Client: The target is a KTSC domain-containing protein from Verrucomicrobiota: MPRQPVQSTAIAKIGYSKHRHILEIEFVNGAVYRYLDVPPAIYRGLMSAGSKAQFYDFNVKGHYRSIPIRPLQKQQVPAKNHSD

My starting antibody Fv is: VH: QVQLVQSGAEVKKPGASVKVSCKASGYTFTRGAIHWVRQAPGQGLEWMGWILLFAGVTNYTQMFQGRVTMTRDTSISTAYMEVSRLRSDDTAVYYCARGVYDKVTRRRYMVWGKGTTVTVSS VL: QSALTQPPSASGSPGQSVTISCTGTSSDIGDGYSFSWYQQHPGKAPKLMIYEVSIRPSGVPDRFSGSKSGNTASLTVSGLQAEDEADYYCSSRTVNAQLVFGGGTKLTVL

The two are predicted to dock like this:
Amino acid sequence: MPRQPVQSTAIAKIGYSKHRHILEIEFVNGAVYRYLDVPPAIYRGLMSAGSKAQFYDFNVKGHYRSIPIRPLQKQQVPAKNHSD
Amino acid sequence: QVQLVQSGAEVKKPGASVKVSCKASGYTFTRGAIHWVRQAPGQGLEWMGWILLFAGVTNYTQMFQGRVTMTRDTSISTAYMEVSRLRSDDTAVYYCARGVYDKVTRRRYMVWGKGTTVTVSS
Amino acid sequence: QSALTQPPSASGSPGQSVTISCTGTSSDIGDGYSFSWYQQHPGKAPKLMIYEVSIRPSGVPDRFSGSKSGNTASLTVSGLQAEDEADYYCSSRTVNAQLVFGGGTKLTVL
């Protein structure tokens, strides 16, 4: 799934499938997570947000089923948004 | 300073509907979710669902399948929760709640409404 | 029946410590979800005491602490005071991002 680079202290790249409603987030530490059943309105909000890290933390993290695609070592998996 | 102000107590008959409002102030309205939690007399807390305020996206517990609707009106910073086809075991206090992030302390806290008592009796 | 099991009661004397447990009993509780703890006095809304296993919100005294071992979370209240007498609920998230609460523990301060 293609991902585009973004400007964020915590998020490196974001990909989205409009047909499958799947959001993929690559974090700056290299971890990649896939989020299921994410409406297009959430994706548009994330891409237009002034702080993508804050938008993720408030609207995506913990609100959608997630699948680790490329987990790293435990201490590198973000438990919190680093831009905090 | 952050507040959730809920609508007043309701008395309903079985089969009716109830719509509870939750007006938010003191924090960016569209940031995150509002949760609805109920508590029957003498019972524990029961999560009903959440609404993500930016887009109005909802997640409901299976128990309320087809009976609950959560909405919001961003122009007046208000969330709503409606339960239809009420039964006597829907008698409870209904709370709205939201997380608040304090960027100075880097800590969260919760703001709860005071609750709305809904009584369903014949 | 809840996916999170708590003892129905706990007690301690003023100045002592008490620990309340919360055990996940369903495969639906996700490993990436963390436990929270709520305090509720009679007639009042619940108050968040601990989130993400061990973090205290702003304004919660440091005598409240949280921990986890495996699928069991623990809330420890040290230096017990009369106002700590309340109901305590744990919560977590399912893999589908739904919240669940434990059944609650009534803490009595003797």
């Amino acid at each position: 799934m293609p991902r585009q680079p973004v400007q964020s202290t915590a998020i490196a790249k974001i990909g989205y499938s409009k047909h499958r409603h799947i959001l993929e987030i690559e974090f700056v530490n290299g971890a990649v997570y896939r989020y299921l059943d994410v409406p297009p309105a959430i994706y548009r909000g994330l891409m237009s947000a002034g702080s993508k890290a804050q938008f993720y933390d408030f609207n995506v993290k913990g609100h959608y089923r997630s699948i680790p695609i490329r987990p790293l070592q435990k201490q590198q998996v973000p438990a919190k948004n680093h831009s905090d | 300073q952050v507040q959730l102000v809920q609508s007043g107590a309701e008395v309903k008959k079985p089969g009716a509907s109830v719509k509870v409002s939750c007006k938010a102030s003191g924090y960016t309205f569209t940031r995150g979710a509002i949760h609805w939690v109920r508590q029957a007399p003498g019972q524990g807390l029961e999560w009903m669902g959440w609404i993500l305020l930016f887009a109005g996206v909802t997640n409901y517990t299976q128990m309320f399948q087809g009976r609950v609707t959560m909405t919001r009106d961003t122009s007046i910073s208000t969330a709503y929760m409606e339960v239809s086809r009420l039964r006597s075991d829907d008698t409870a206090v209904y709370y709205c709640a939201r997380g608040v992030y304090d960027k100075v302390t880097r800590r969260r806290y919760m703001v709860w409404g005071k609750g709305t008592t809904v009584t369903v009796s014949s | 029946q809840s996916a999170l099991t708590q003892p129905p009661s706990a007690s301690g004397s003023p100045g002592q410590s008490v620990t309340i447990s919360c055990t996940g009993t369903s495969s639906d509780i996700g490993d990436g979800y963390s436990f929270s703890w709520y305090q509720q006095h009679p007639g009042k809304a619940p108050k968040l005491m601990i989130y993400e296993v061990s973090i205290r919100p702003s304004g919660v005294p440091d005598r409240f602490s949280g921990s986890k071992s495996g699928n069991t979370a623990s809330l420890t209240v040290s230096g017990l005071q009369a106002e700590d007498e309340a109901d305590y609920y744990c919560s977590s998230r399912t893999v589908n991002a739904q919240l669940v609460f434990g059944g609650g523990t009534k803490l009595t301060v003797l």

How does it sit?

Consultant: All structures and binding effects here are computed estimates, untested by experiment. I number each chain sequentially, with HC for heavy and LC for light.

HC R31 and Y101 rest against the target's helical F58, and HC R108 forms a salt bridge with target D57. In CDR-H2, HC W50 meets target H63, HC L52 meets N59, H63 and Y64, HC F54 meets G45 and F55, and HC V57 meets P39. LC R93 and A97 lie along the target's G62–Y64 loop.

Client: Consider HC G32I, where the glycine grazes target F58 and N59. Does it raise, lower or preserve predicted binding?

Consultant: Lowers it. Isoleucine finds no lasting contact, although HC R31 gains a hydrogen bond to target Q54. A branched side chain may hinder the loop's close approach.

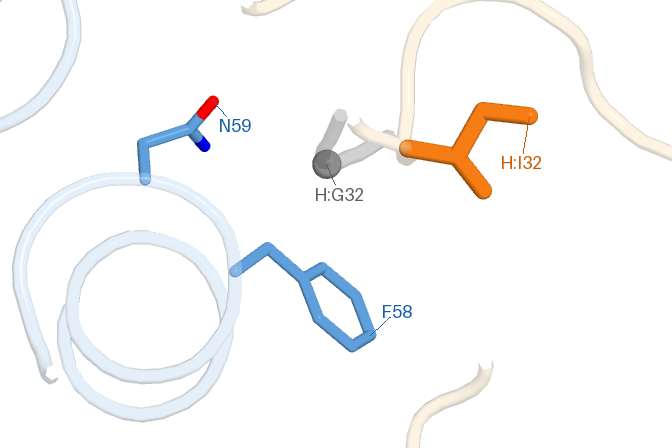
HC G32I near target F58 and N59, with the old side chain gray, the new orange and target residues blue. Dashes in these pictures mark polar contacts in a single prediction; the text counts only contacts that most of the models share.

Client: HC A33 brushes target H63. With A33D, would the modeled hold be firmer?

Consultant: No, far less firm, with no reliable pose. This spot probably has little room for anything larger, and burying a charge would add to the cost.

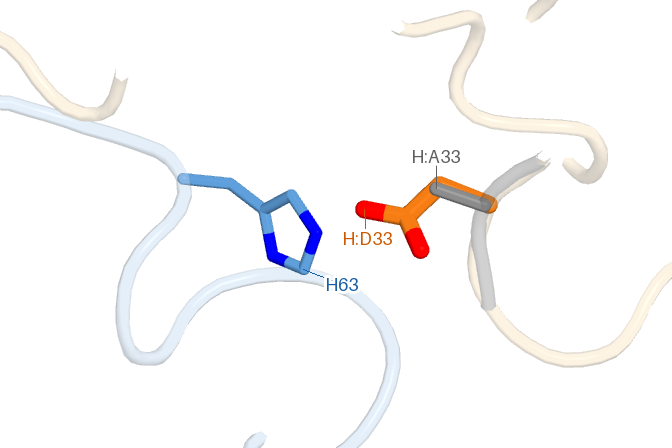
HC A33D overlaid on the earlier pose, with target H63.

Client: HC R106 has no stable target contact. Is the R106K variant predicted to bind more strongly than the incumbent?

Consultant: No, more weakly. Lysine makes no stable contact either, so the contacts leave this loss unexplained.

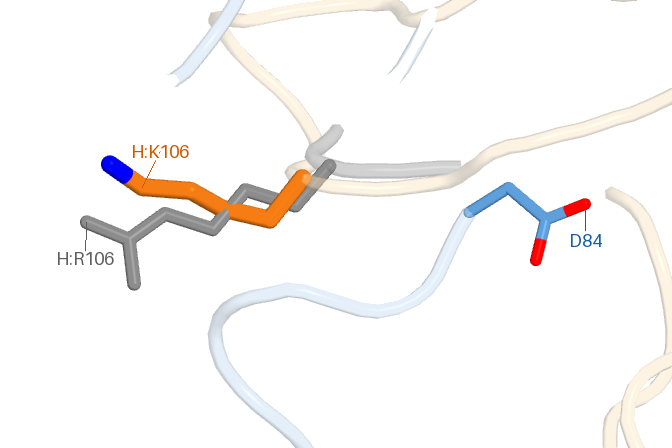
HC R106K, with target D84.

Client: Consider HC F54R, replacing the ring against target G45 and F55. What happens to predicted binding?

Consultant: It falls sharply, and no dependable pose emerges. That nonpolar patch likely offers nothing to compensate for burying arginine's charge.

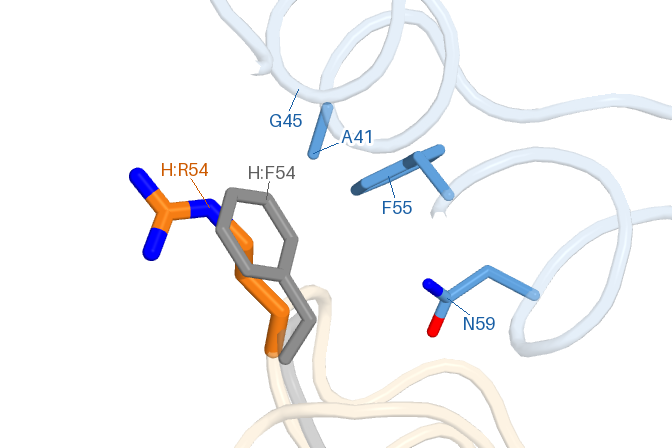
HC F54R overlaid on the earlier pose, with target A41, G45, F55 and N59.

Client: HC Y101 leans on target F58, and LC R93 hydrogen-bonds to target G62's backbone. Would HC Y101G/LC R93L hold more firmly in the model?

Consultant: No, much less firmly, and its placement is uncertain. Glycine removes an aromatic surface and leucine's side chain cannot hydrogen-bond; either loss could be responsible.

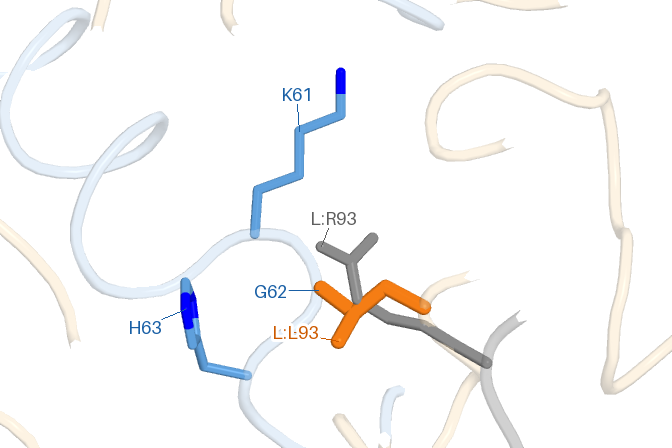
LC R93L from HC Y101G/LC R93L, overlaid on the earlier pose, with target K61, G62 and H63.

Client: Is HC Y101L/LC R93L, replacing those same partners of F58 and G62, a stronger predicted binder?

Consultant: No, far weaker, again without a trustworthy pose. Leucine at HC 101 does not rescue the pair, but both variants share LC R93L, so the blame remains unassigned.

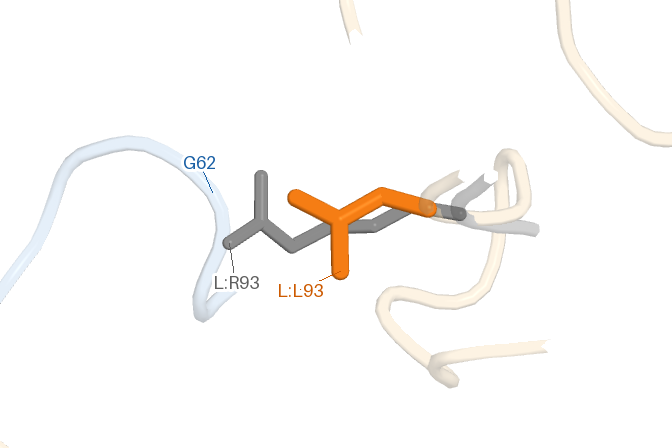
LC R93L from HC Y101L/LC R93L, overlaid on the earlier pose, with target G62.

Client: Consider LC Y33D, where the tyrosine has no consistent target contact. Which way does predicted binding go?

Consultant: Up, so this becomes the incumbent. Aspartate shows no consistent contact here either. Shedding the ring or adding negative charge might help, but the contacts do not say.

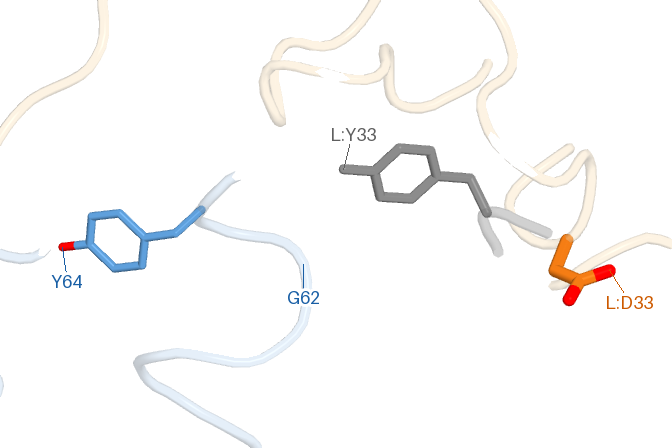
LC Y33D, with target G62 and Y64.

Client: HC R31 lies against target F58, and HC V57 now against P39 and I42. Would HC R31M/V57D tighten the modeled hold?

Consultant: Yes, and both mutations carry forward. Methionine keeps the F58 contact, while aspartate stays against P39 and hydrogen-bonds to target Y64. HC G32's backbone also bonds to target N59, and HC F54 reaches A41 and I42. The loops seem to seat better, though neither mutation can take sole credit.

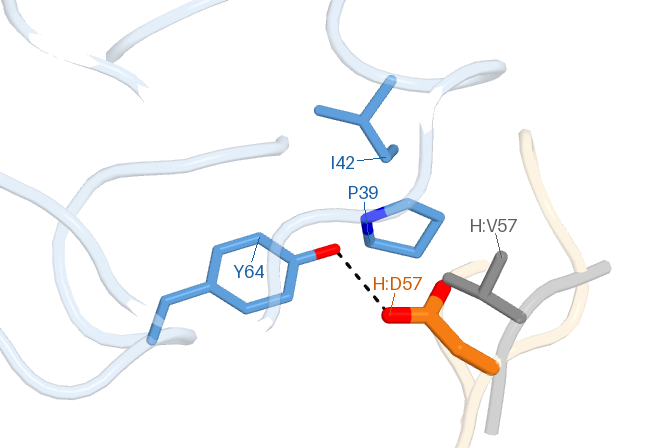
HC V57D from HC R31M/V57D, with target P39, I42 and Y64.

Client: LC N96 skims target R65. Is N96L expected to bind more strongly?

Consultant: No, more weakly. Leucine only grazes target G62. LC A97 takes over packing against G62 from LC R93, and LC D33 gains a salt bridge to target K80. The leucine may be left largely exposed, a poor setting for a nonpolar group.

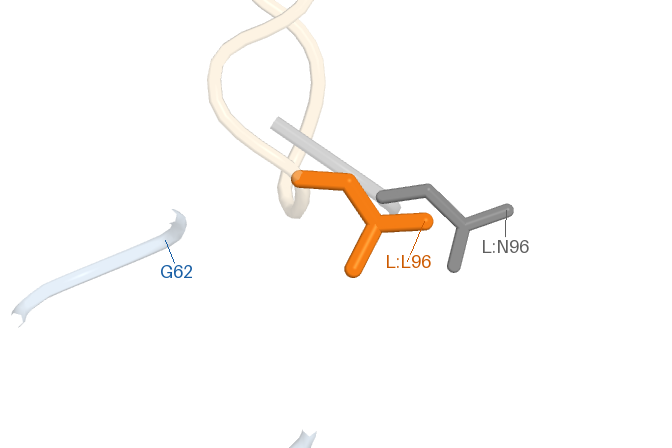
LC N96L beside target G62, with the old binder overlaid on the new pose.

Client: Consider HC A33I, where alanine lightly touches target F58 and H63. Does predicted binding rise, fall or hold?

Consultant: It falls steeply. Isoleucine does press against H63, and HC Y27 bonds to target Q54, but HC D57 loses its packing on P39 and LC R93 its packing on G62. Taken with A33D, this suggests a size limit.

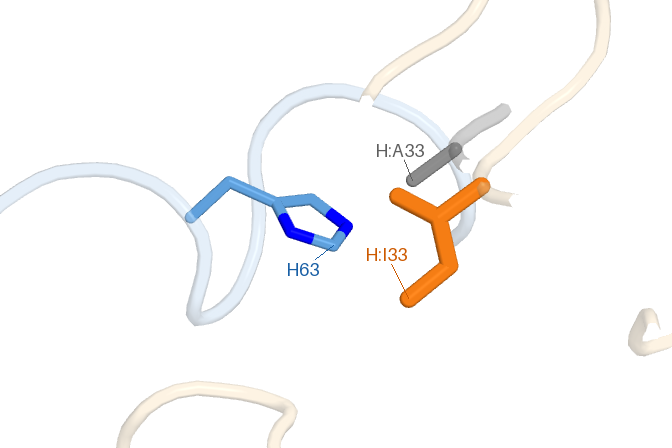
HC A33I, with target H63.

Client: HC D57 touches target P39 and hydrogen-bonds to Y64. Would D57M grip more firmly in the model?

Consultant: No, far less firmly. Methionine lies against Y64, giving up both the bond and P39. Its length may be hard to accommodate.

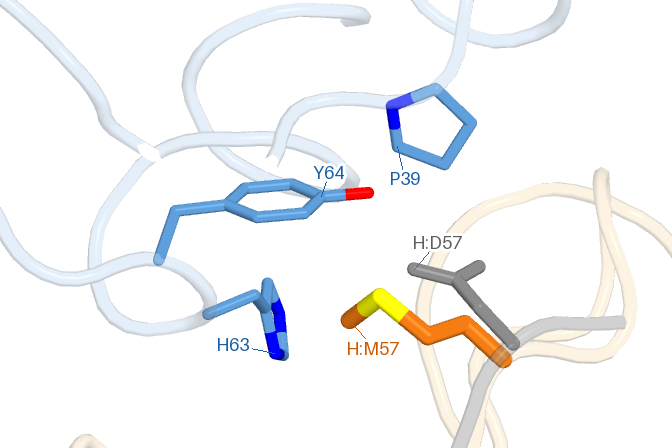
HC D57M, with target P39, H63 and Y64.

Client: HC F54 covers target A41, I42, G45 and F55. Is F54L a stronger predicted binder?

Consultant: Yes, stronger, and it is the new incumbent. Leucine keeps just I42 and F55. HC Y27 bonds to target Q54, LC A97 replaces LC R93 in packing against G62, and HC D57 leaves P39. A smaller nonpolar side chain plausibly fits these helices better, even while touching fewer residues.

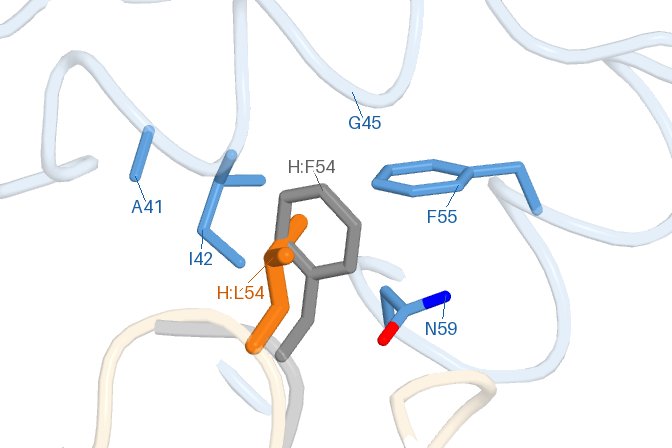
HC F54L, with target A41, I42, G45, F55 and N59.

Client: Consider HC G99P, where glycine just reaches target F58. What is the predicted effect?

Consultant: Binding is about preserved, so the incumbent stays. Proline nestles against F58, and LC R93 gains a salt bridge to target D57. Constraining the backbone may offset those gains.

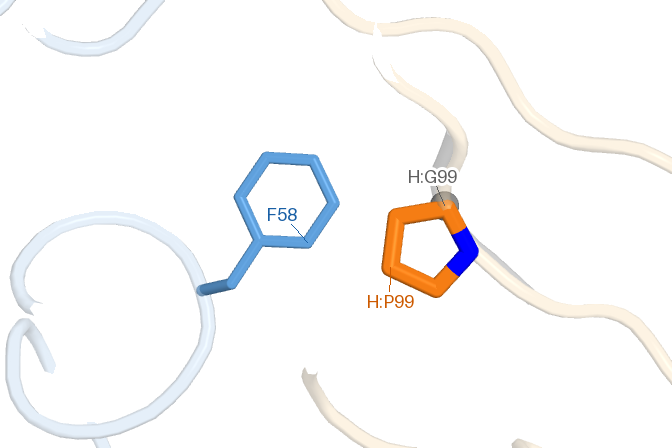
HC G99P, with target F58.

Client: HC L52 spans target N59, H63 and Y64. Would L52I be expected to hold more firmly?

Consultant: No, less firmly. Isoleucine keeps H63 and Y64 but loses N59. LC E52 gains a salt bridge to target K61, and LC R93 displaces LC A97 at G62. Branching nearer the backbone probably suits this spot less well.

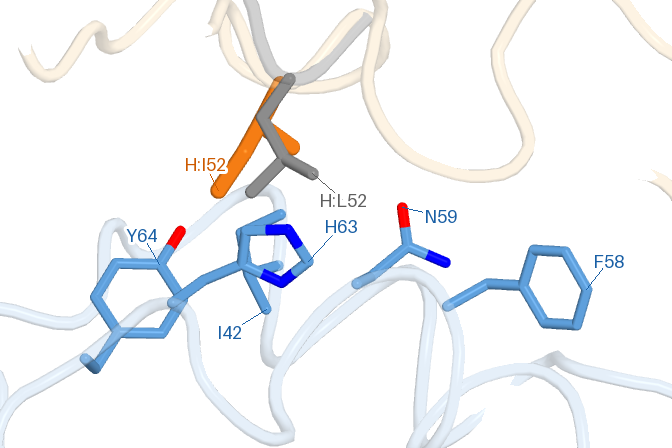
HC L52I, with target N59, H63 and Y64.

Client: HC D57 bonds to target Y64, and LC D33 now pairs with target K80. Is HC D57G/LC D33A a stronger predicted binder?

Consultant: No, about equivalent, and the incumbent stays. Neither replacement keeps a regular target contact. Unless their effects cancel, both polar interactions look dispensable. Avoiding bulk may matter more at these positions.

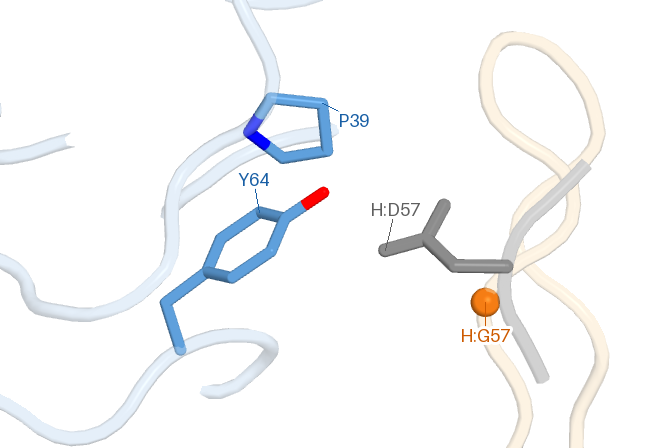
HC D57G from HC D57G/LC D33A, with target P39 and Y64.

Client: Which design comes out best?

Consultant: The one carrying HC R31M/F54L/V57D and LC Y33D. It is predicted to bind far better than the start, with a confidently modeled interface: VH: QVQLVQSGAEVKKPGASVKVSCKASGYTFTMGAIHWVRQAPGQGLEWMGWILLLAGDTNYTQMFQGRVTMTRDTSISTAYMEVSRLRSDDTAVYYCARGVYDKVTRRRYMVWGKGTTVTVSS VL: QSALTQPPSASGSPGQSVTISCTGTSSDIGDGDSFSWYQQHPGKAPKLMIYEVSIRPSGVPDRFSGSKSGNTASLTVSGLQAEDEADYYCSSRTVNAQLVFGGGTKLTVL

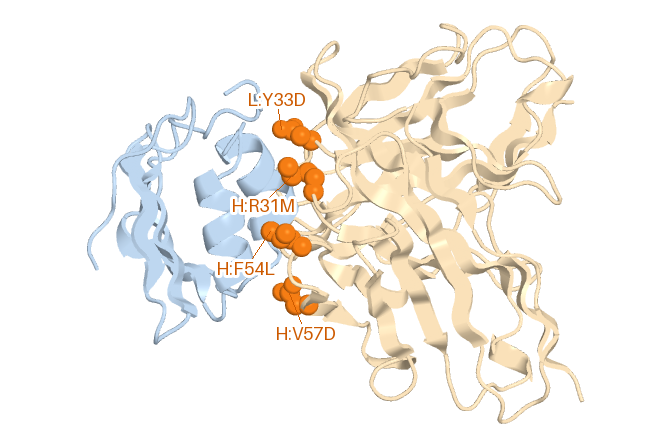
The final complex, with the target pale blue, the binder pale orange and changed side chains as orange spheres.

Client: What does this target want from a binder?

Consultant: The predictions favor well-fitted nonpolar side chains in CDR-H2: leucine at HC 54 against target I42 and F55, and leucine at HC 52 across N59, H63 and Y64. HC A55 covers P39 and I42, while HC W50 and LC A97 meet H63.

Target F58 is surrounded by HC M31, Y101 and R108, the last also forming a salt bridge with target D57. HC Y27 and the HC G32 backbone hydrogen-bond to target Q54 and N59. Several of these binder residues were never varied, so their roles rest on the modeled contacts alone.

The predictions also favor glycine at HC 32, alanine at HC 33, and compact residues at HC 57 and LC 33. They disfavor arginine at HC 54, methionine at HC 57, isoleucine at HC 52, lysine at HC 106, leucine at LC 96, and replacing HC Y101 and LC R93 together. Fit appears to matter more than an added contact, since even a new salt bridge can accompany weaker predicted binding.